Design review of a minibinder against FluMu gp41

The target is Mu-like prophage FluMu protein gp41, with the sequence: MDDQSNKQWDGLTISGELRIGVYYAGSLHKRFTLRMPVTGDLIAAQELHPNGPLQLVTVEVYRRQLLALGDIPPEHLTTDLLRSSLAEFDLGVIADADEELEKKLMPPSADSPTGGESSTD

The starting binder is: RRLFAAFRDREERLRRLYRLIEALNERFQRIRRRYGEGHPGEPSFLAELRFARRAIRAIFRAFREVRARQ

The predicted pose of the binder on its target:
């Protein structure tokens, strides 16, 4: 049974909803689940787009982090779909979710005993 | 009048954010040229990728905040 291939991300995800949504196969898809990014996501995105602007590299990282977007089949949830159909406003929604996920997983007080400045670990 | 002032303030903030994106992309292009033979796993280039990711994420988040305000 491989229906739970995303089980490794339990507790390492955040869910959210796009404002405008991505149009696919006649419907707008808004609900999404974003997993924690790993180092390989950055490397892979850079390798795929060695001359692309940061926005494209970032969309590629988000595409890799998206475990779900509405009912879009995972094999059709592609960077090209996001490039053509993800509104700029919704890119901000995903960015906010990504930052909230980072805060959820690595709260600042756990890393920095004082709130004033970064100090030694 | 409040709407008019709020609209103008929002446009100025958005314009500033687009300029930051341009500057960040120019910086990133310079870094890529420096490491340009495909060294994405090299520690100092990887650090630049992580910086760029967090920086542009902050800009995208700021776009959302500006557009959510009145």
């Amino acid at each position: 049974m491989d229906d739970q291939s995303n089980k490794q991300w339990d507790g390492l995800t955040i869910s959210g909803e796009l404002r405008i949504g991505v149009y696919y196969a006649g419907s707008l898809h808004k609900r999404f689940t974003l997993r924690m990014p790993v180092t390989g996501d950055l490397i892979a995105a850079q390798e795929l787009h060695p001359n692309g602007p940061l926005q494209l590299v970032t969309v590629e990282v988000y595409r890799r982090q998206l475990l779900a977007l509405g009912d879009i089949p995972p094999e059709h949830l592609t960077t090209d779909l996001l490039r053509s159909s993800l509104a700029e406003f919704d890119l901000g929604v995903i960015a906010d979710a990504d930052e909230e996920l980072e805060k959820k997983l690595m709260p600042p007080s756990a890393d920095s005993p004082t709130g004033g400045e970064s100090s030694t670990d | 009048r409040r709407l008019f002032a709020a609209f103008r303030d929002r446009e100025e903030r958005l314009r500033r954010l687009y300029r930051l994106i341009e500057a960040l992309n120019e910086r990133f292009q310079r870094i890529r040229r420096r490491y340009g033979e495909g060294h994405p796993g090299e520690p100092s280039f990887l650090a630049e990728l992580r910086f760029a990711r967090r920086a542009i994420r902050a800009i995208f988040r700021a776009f959302r905040e500006v557009r959510a305000r009145q």

Nothing here is measured: the structures and outcomes are all computed predictions.

The first mutant of the starting design, our initial reference, is F60V. Binder F60, on helix 2, rests against target Q55, T58, L91 and A95. The swap is predicted to be very harmful. The binder can no longer be placed reliably, perhaps because valine is too short to fill the ring's place.

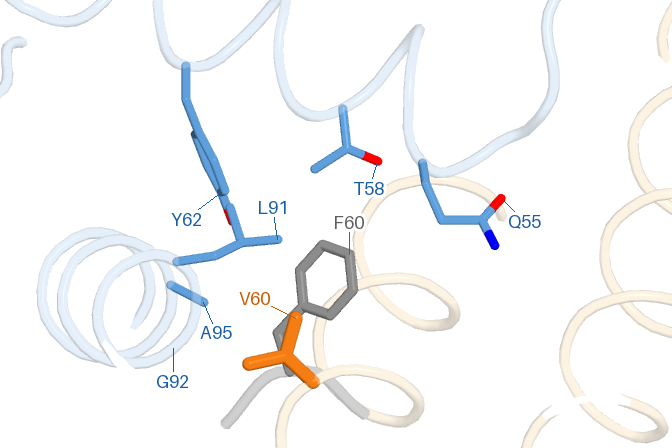
F60V beside target Q55, T58, L91 and A95, with the old side chain gray, the new one orange and target residues blue. The close-ups each come from a single predicted structure, whose polar contacts are dashed; the text goes by what most predictions agree on, which may be fewer bonds.

R32M+R64G replaces two binder arginines. R32, on helix 1, hydrogen-bonds to target Q46 and the loop backbone at H49, P50 and G52, while R64, on helix 2, covers target G92 and V93 and pairs with D96. Predicted binding is greatly reduced, and no dependable complex emerges. Lost polar contacts are a plausible cause, but either swap could be responsible.

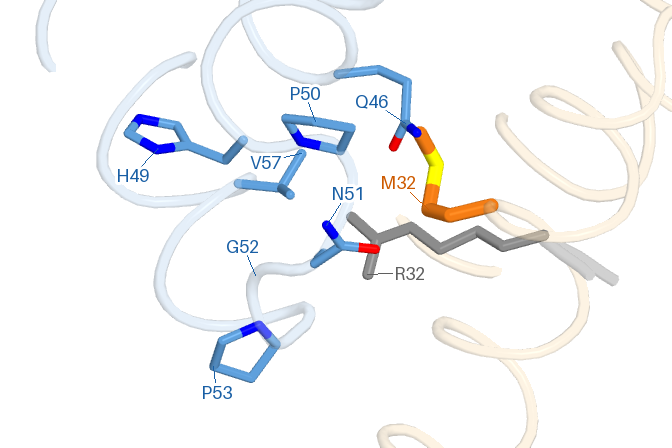
R32M overlaid on the reference pose, with target Q46 and the loop from H49 to P53.

R61Y+R64F puts aromatic rings on helix 2. Binder R61 forms salt bridges with target D96 and E99 near the like-charged K103, and binder R64 shares D96. The modelled interface deteriorates severely. With no trustworthy pose to inspect, we can only suspect that one or both rings suit this acidic stretch poorly.

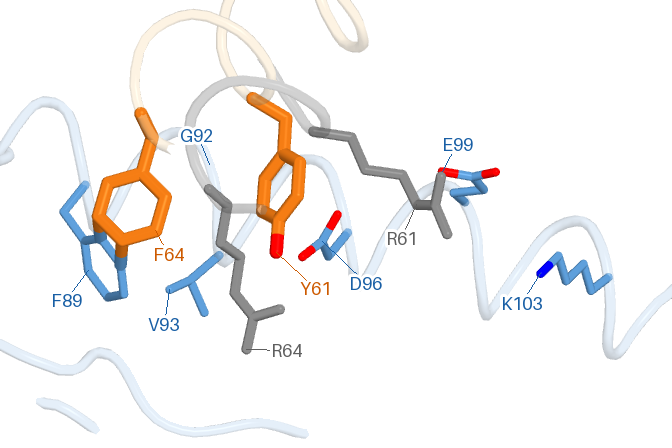
R61Y+R64F with target F89, G92, V93, D96, E99 and K103.

In N25D+R53I, the binder's original N25, on helix 1, hydrogen-bonds to target Q55 and the L54 backbone, and its R53, on helix 2, touches target P37 and L42 and pairs with D98. The combination is predicted to be harmless, without gain, and is not kept. D25 retains the backbone bond but loses Q55, and I53 only grazes target L42, T58 and V61. New contacts elsewhere, including a bond from binder Q29 to the target G52 backbone, may offset the losses.

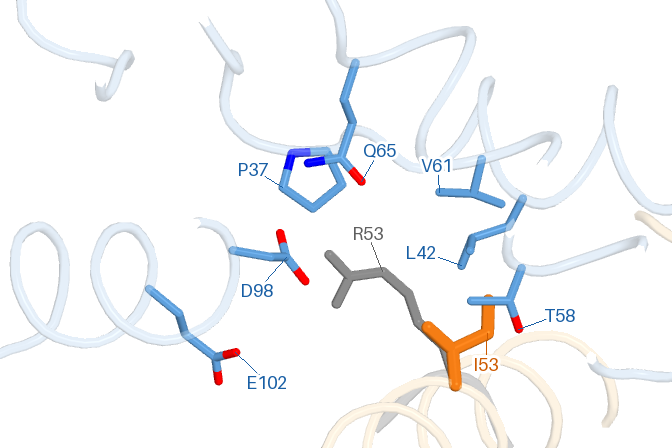
R53I with target P37, L42, T58, V61 and D98.

R32Q+R54Y alters the arginine that holds the target loop, along with binder R54, the helix 2 partner of target E102. Predicted binding falls sharply. Q32 still bonds to target Q46, H49 and G52 but loses P50 and N51, while Y54 hardly reaches E102. A looser hold on the loop may matter, though this mutant cannot separate the swaps.

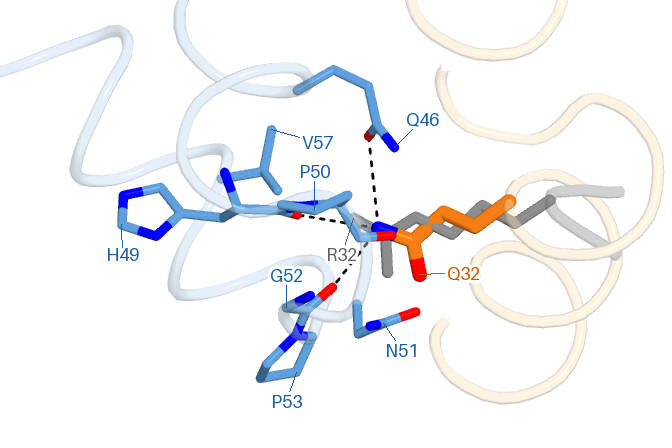
R32Q with target Q46, H49, P50, N51 and G52.

R61Q changes only the binder arginine that bridges target D96 and E99 beside K103. The modelled interface improves, and this mutant becomes the reference. Q61 hydrogen-bonds to both acids and lies against target A95. A neutral amide probably helps by keeping these partners without bringing positive charge near K103.

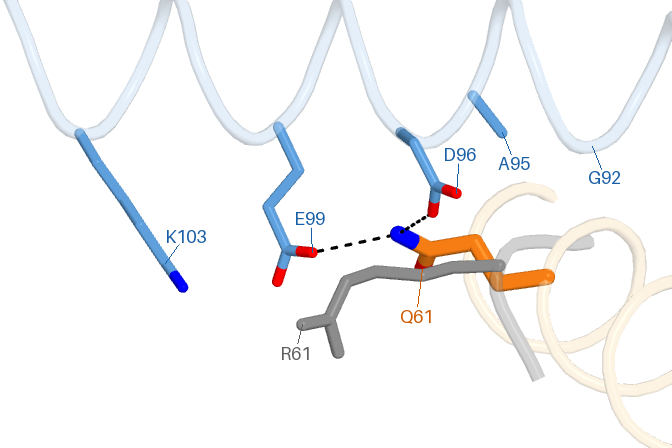
R61Q with target A95, D96, E99 and K103.

L3A+F60W combines a swap at binder L3, a loop residue with no lasting target contact, with one at F60, which now meets target Q55, T58, Y62 and L91. The pair is predicted to be strongly harmful. W60 keeps those neighbours and adds target V59, while binder R53 loses target L42 and binder F63 loses target E88. The larger ring may disturb nearby packing, or L3A may affect the binder itself; the contacts do not settle it.

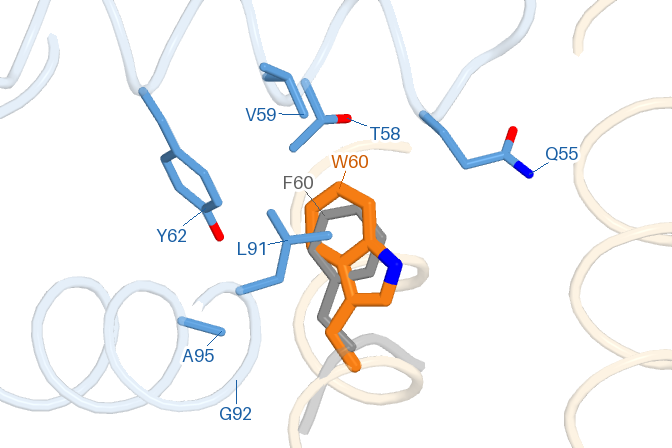
F60W with target Q55, T58, V59, Y62 and L91.

Q61L removes the binder amide that bonds to target D96 and E99. Predicted binding is essentially unchanged, and Q61 stays. Leucine lies against target A95, D96 and E99 without hydrogen bonds, suggesting that the earlier gain owes more to removing arginine than to adding glutamine.

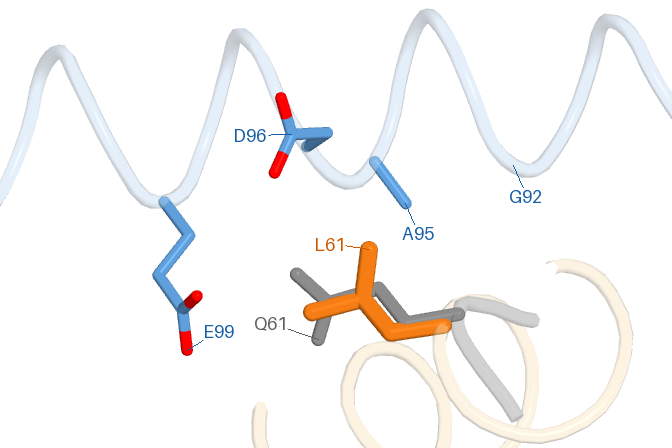
Q61L with target G92, A95, D96 and E99.

R50K shortens a binder helix 2 residue that leans on target L42. The swap is predicted to be harmful. Lysine keeps the charge but only brushes L42, so arginine's reach or broad, flat tip may be what counts.

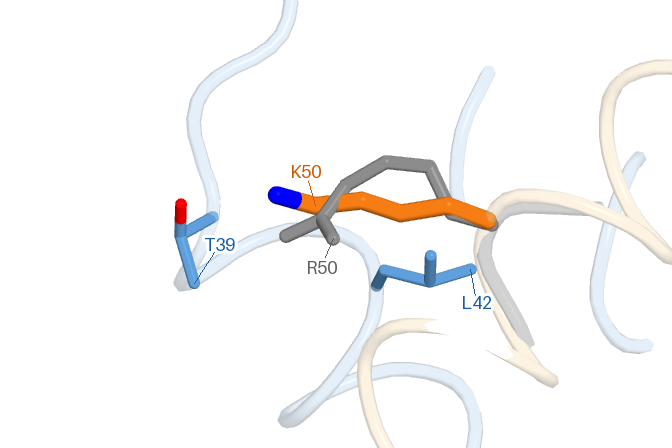
R50K with target T39 and L42.

R54Y now appears alone, replacing the binder's salt bridge from this position to target E102. The modelled interface holds about level, and the swap is not adopted. Y54 makes little contact with E102, so the bridge seems dispensable. That points to R32Q as the likelier cause of the loss in R32Q+R54Y, although the reference has since changed.

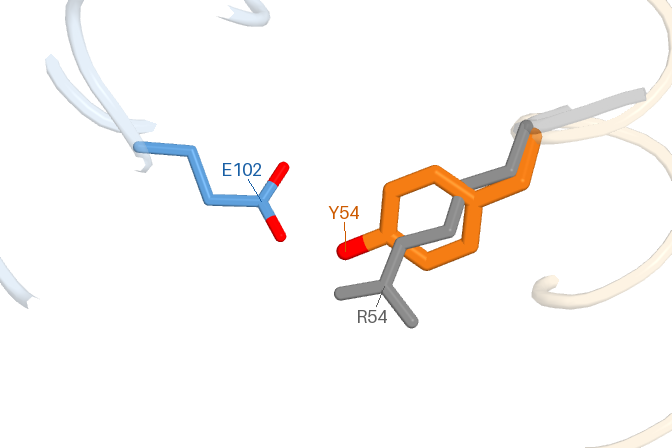
R54Y with target E102.

R53F puts a ring where binder R53 touches target L42 and V61 and pairs with D98. Predicted binding is reduced. F53 gives up the salt bridge and adds target T58 and Y62, while binder R32 loses its bond to target Q46 and its contact with N51. Since isoleucine was tolerated alongside N25D, the ring's bulk is a likelier cause than the missing charge.

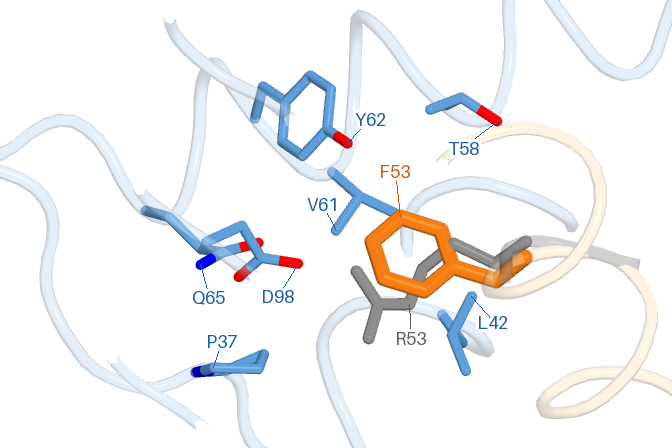
R53F with target L42, T58, V61, Y62 and D98.

F60L trades the binder ring lying against target Q55, T58, Y62 and L91 for an aliphatic side chain. It is predicted to be harmless, and the reference stands. L60 touches just L91 and A95 on the target. Being longer than valine and better suited to a helix, leucine may fill enough of the site without a ring.

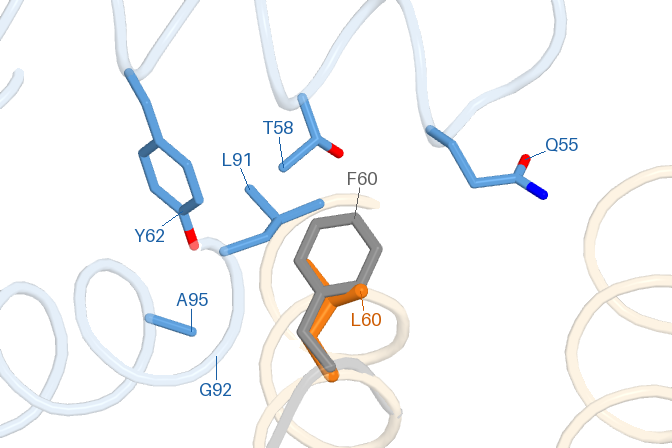
F60L with target Q55, T58, Y62, L91 and A95.

N25D+I56V changes binder N25, which bonds to target Q55 and the L54 backbone, and binder I56, which sits on helix 2 against target L54, Q55 and T58. The modelled interface deteriorates. Both new residues lose Q55 while keeping their other partners. N25D was tolerated alongside R53I, so the smaller valine or the combined retreat from Q55 may be to blame.

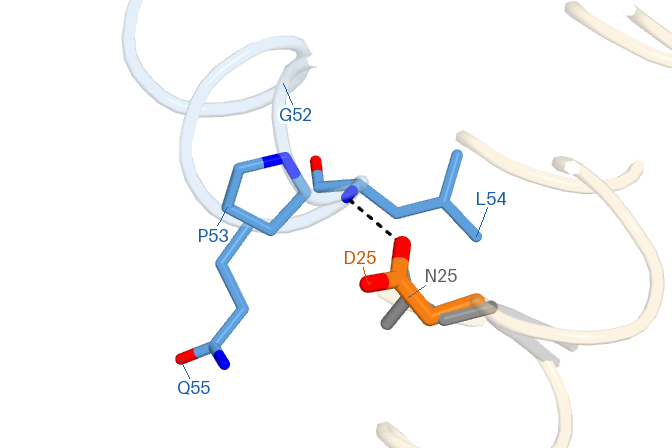
N25D with target G52, P53, L54 and Q55.

R53V+F60W shrinks the binder residue facing target L42, V61 and D98 and enlarges the one facing target Q55, T58, Y62 and L91. Predicted binding is improved, and both swaps join R61Q in the reference. V53 nestles against target L42 and T58, and W60 again adds V59. Tryptophan has the same partners as in L3A+F60W, so its own contacts do not explain the difference. A small residue at 53 may let the larger ring settle, or keeping binder L3 may matter, but neither swap is tested alone.

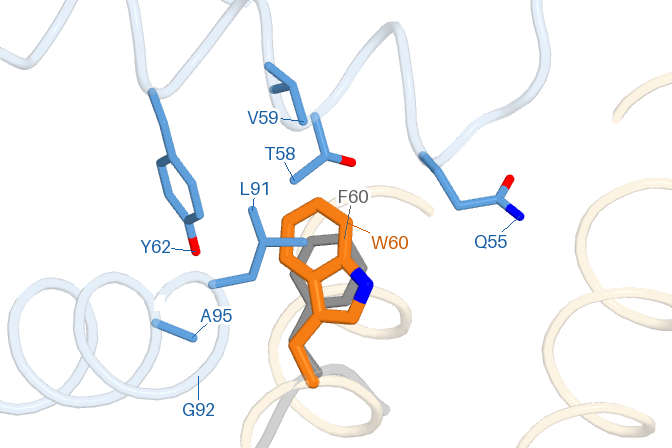
F60W in the R53V+F60W mutant, with target Q55, T58, V59, Y62 and L91.

L49S+R64K alters binder L49, on helix 2 against target L42 and Q46, and binder R64, which spans target F89, G92 and V93 and pairs with D96. The modelled interface deteriorates greatly. S49 still touches L42 and now hydrogen-bonds to Q46, and K64 keeps the salt bridge. However, binder R32, V53 and W60 lose target Q46, L42 and V59 respectively. Serine may compete for Q46 and thin the hydrophobic packing, though lysine could also contribute.

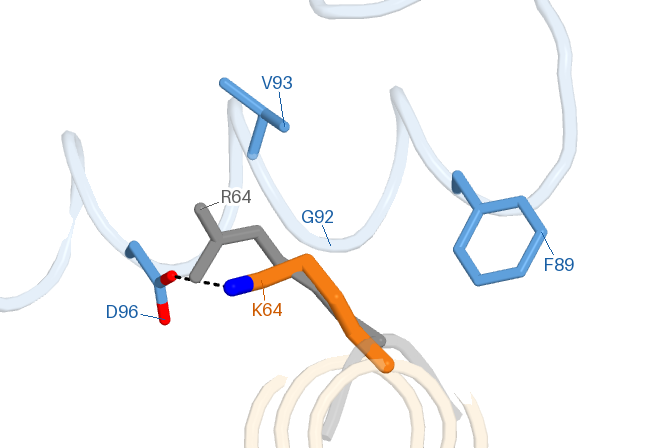
R64K with target F89, G92, V93 and D96.

A6R adds a charge on binder helix 1, where alanine has no persistent target partner. Predicted binding is about the same, and the swap is left out. Arginine finds no partner either, presumably because it lies too far from the interface.

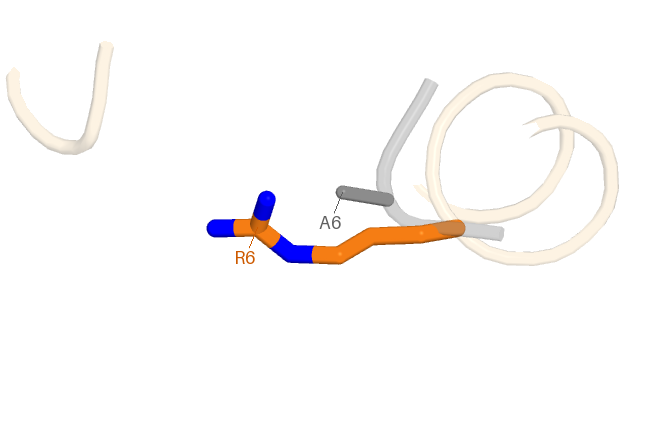
A6R, with no target residue near enough to draw.

W60P places proline where the binder's tryptophan meets target Q55, T58, V59, Y62 and L91. This is predicted to be severely harmful, and the binder's position becomes uncertain. Proline probably both empties the site and distorts helix 2, since it cannot donate a backbone hydrogen bond.

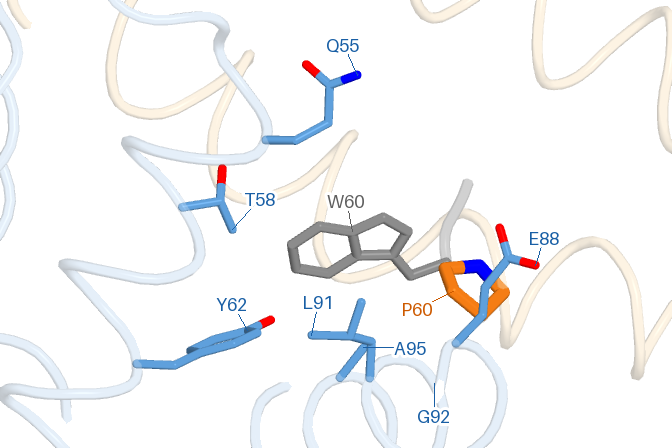
W60P overlaid on the reference pose, with target Q55, T58, Y62 and L91.

The best design overall is R53V+F60W+R61Q, whose predicted binding is greatly improved over the start and whose interface is modelled with confidence. Its sequence is: RRLFAAFRDREERLRRLYRLIEALNERFQRIRRRYGEGHPGEPSFLAELRFAVRAIRAIWQAFREVRARQ

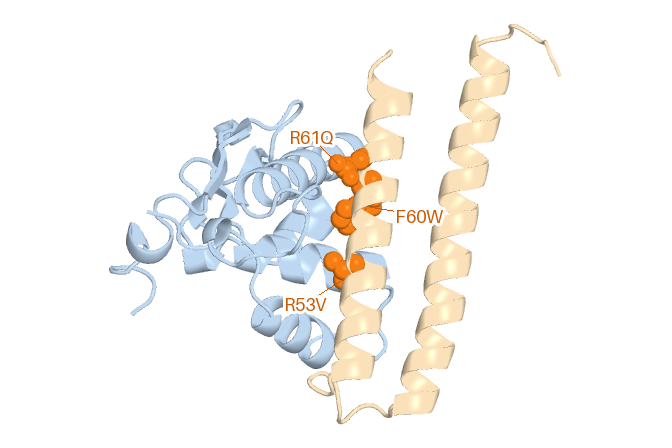
The whole final complex, with the target pale blue, the binder pale orange and the side chains changed by R53V+F60W+R61Q as orange spheres.

The predictions favor a binder that lays hydrophobic side chains across target L42, L54, T58, Y62 and L91. Binder position 60 needs a substantial one: leucine and phenylalanine both serve, and tryptophan does best when accompanied by V53, though it fares badly in L3A+F60W. Valine or proline at 60 and phenylalanine at 53 are disfavored. Binder L49 and I56 are worth keeping, although the evidence for each comes from paired swaps.

Around that core, the models favor arginine at binder position 50, against target L42, and a neutral glutamine or leucine at 61, near target D96, E99 and K103. Binder R32, holding the target loop, and R64, paired with target D96, are also best retained, since every mutant that changes either fares much worse, though always with a second swap present. Binder positions 6 and 54 each tolerate the replacement tried and look like the places with most freedom.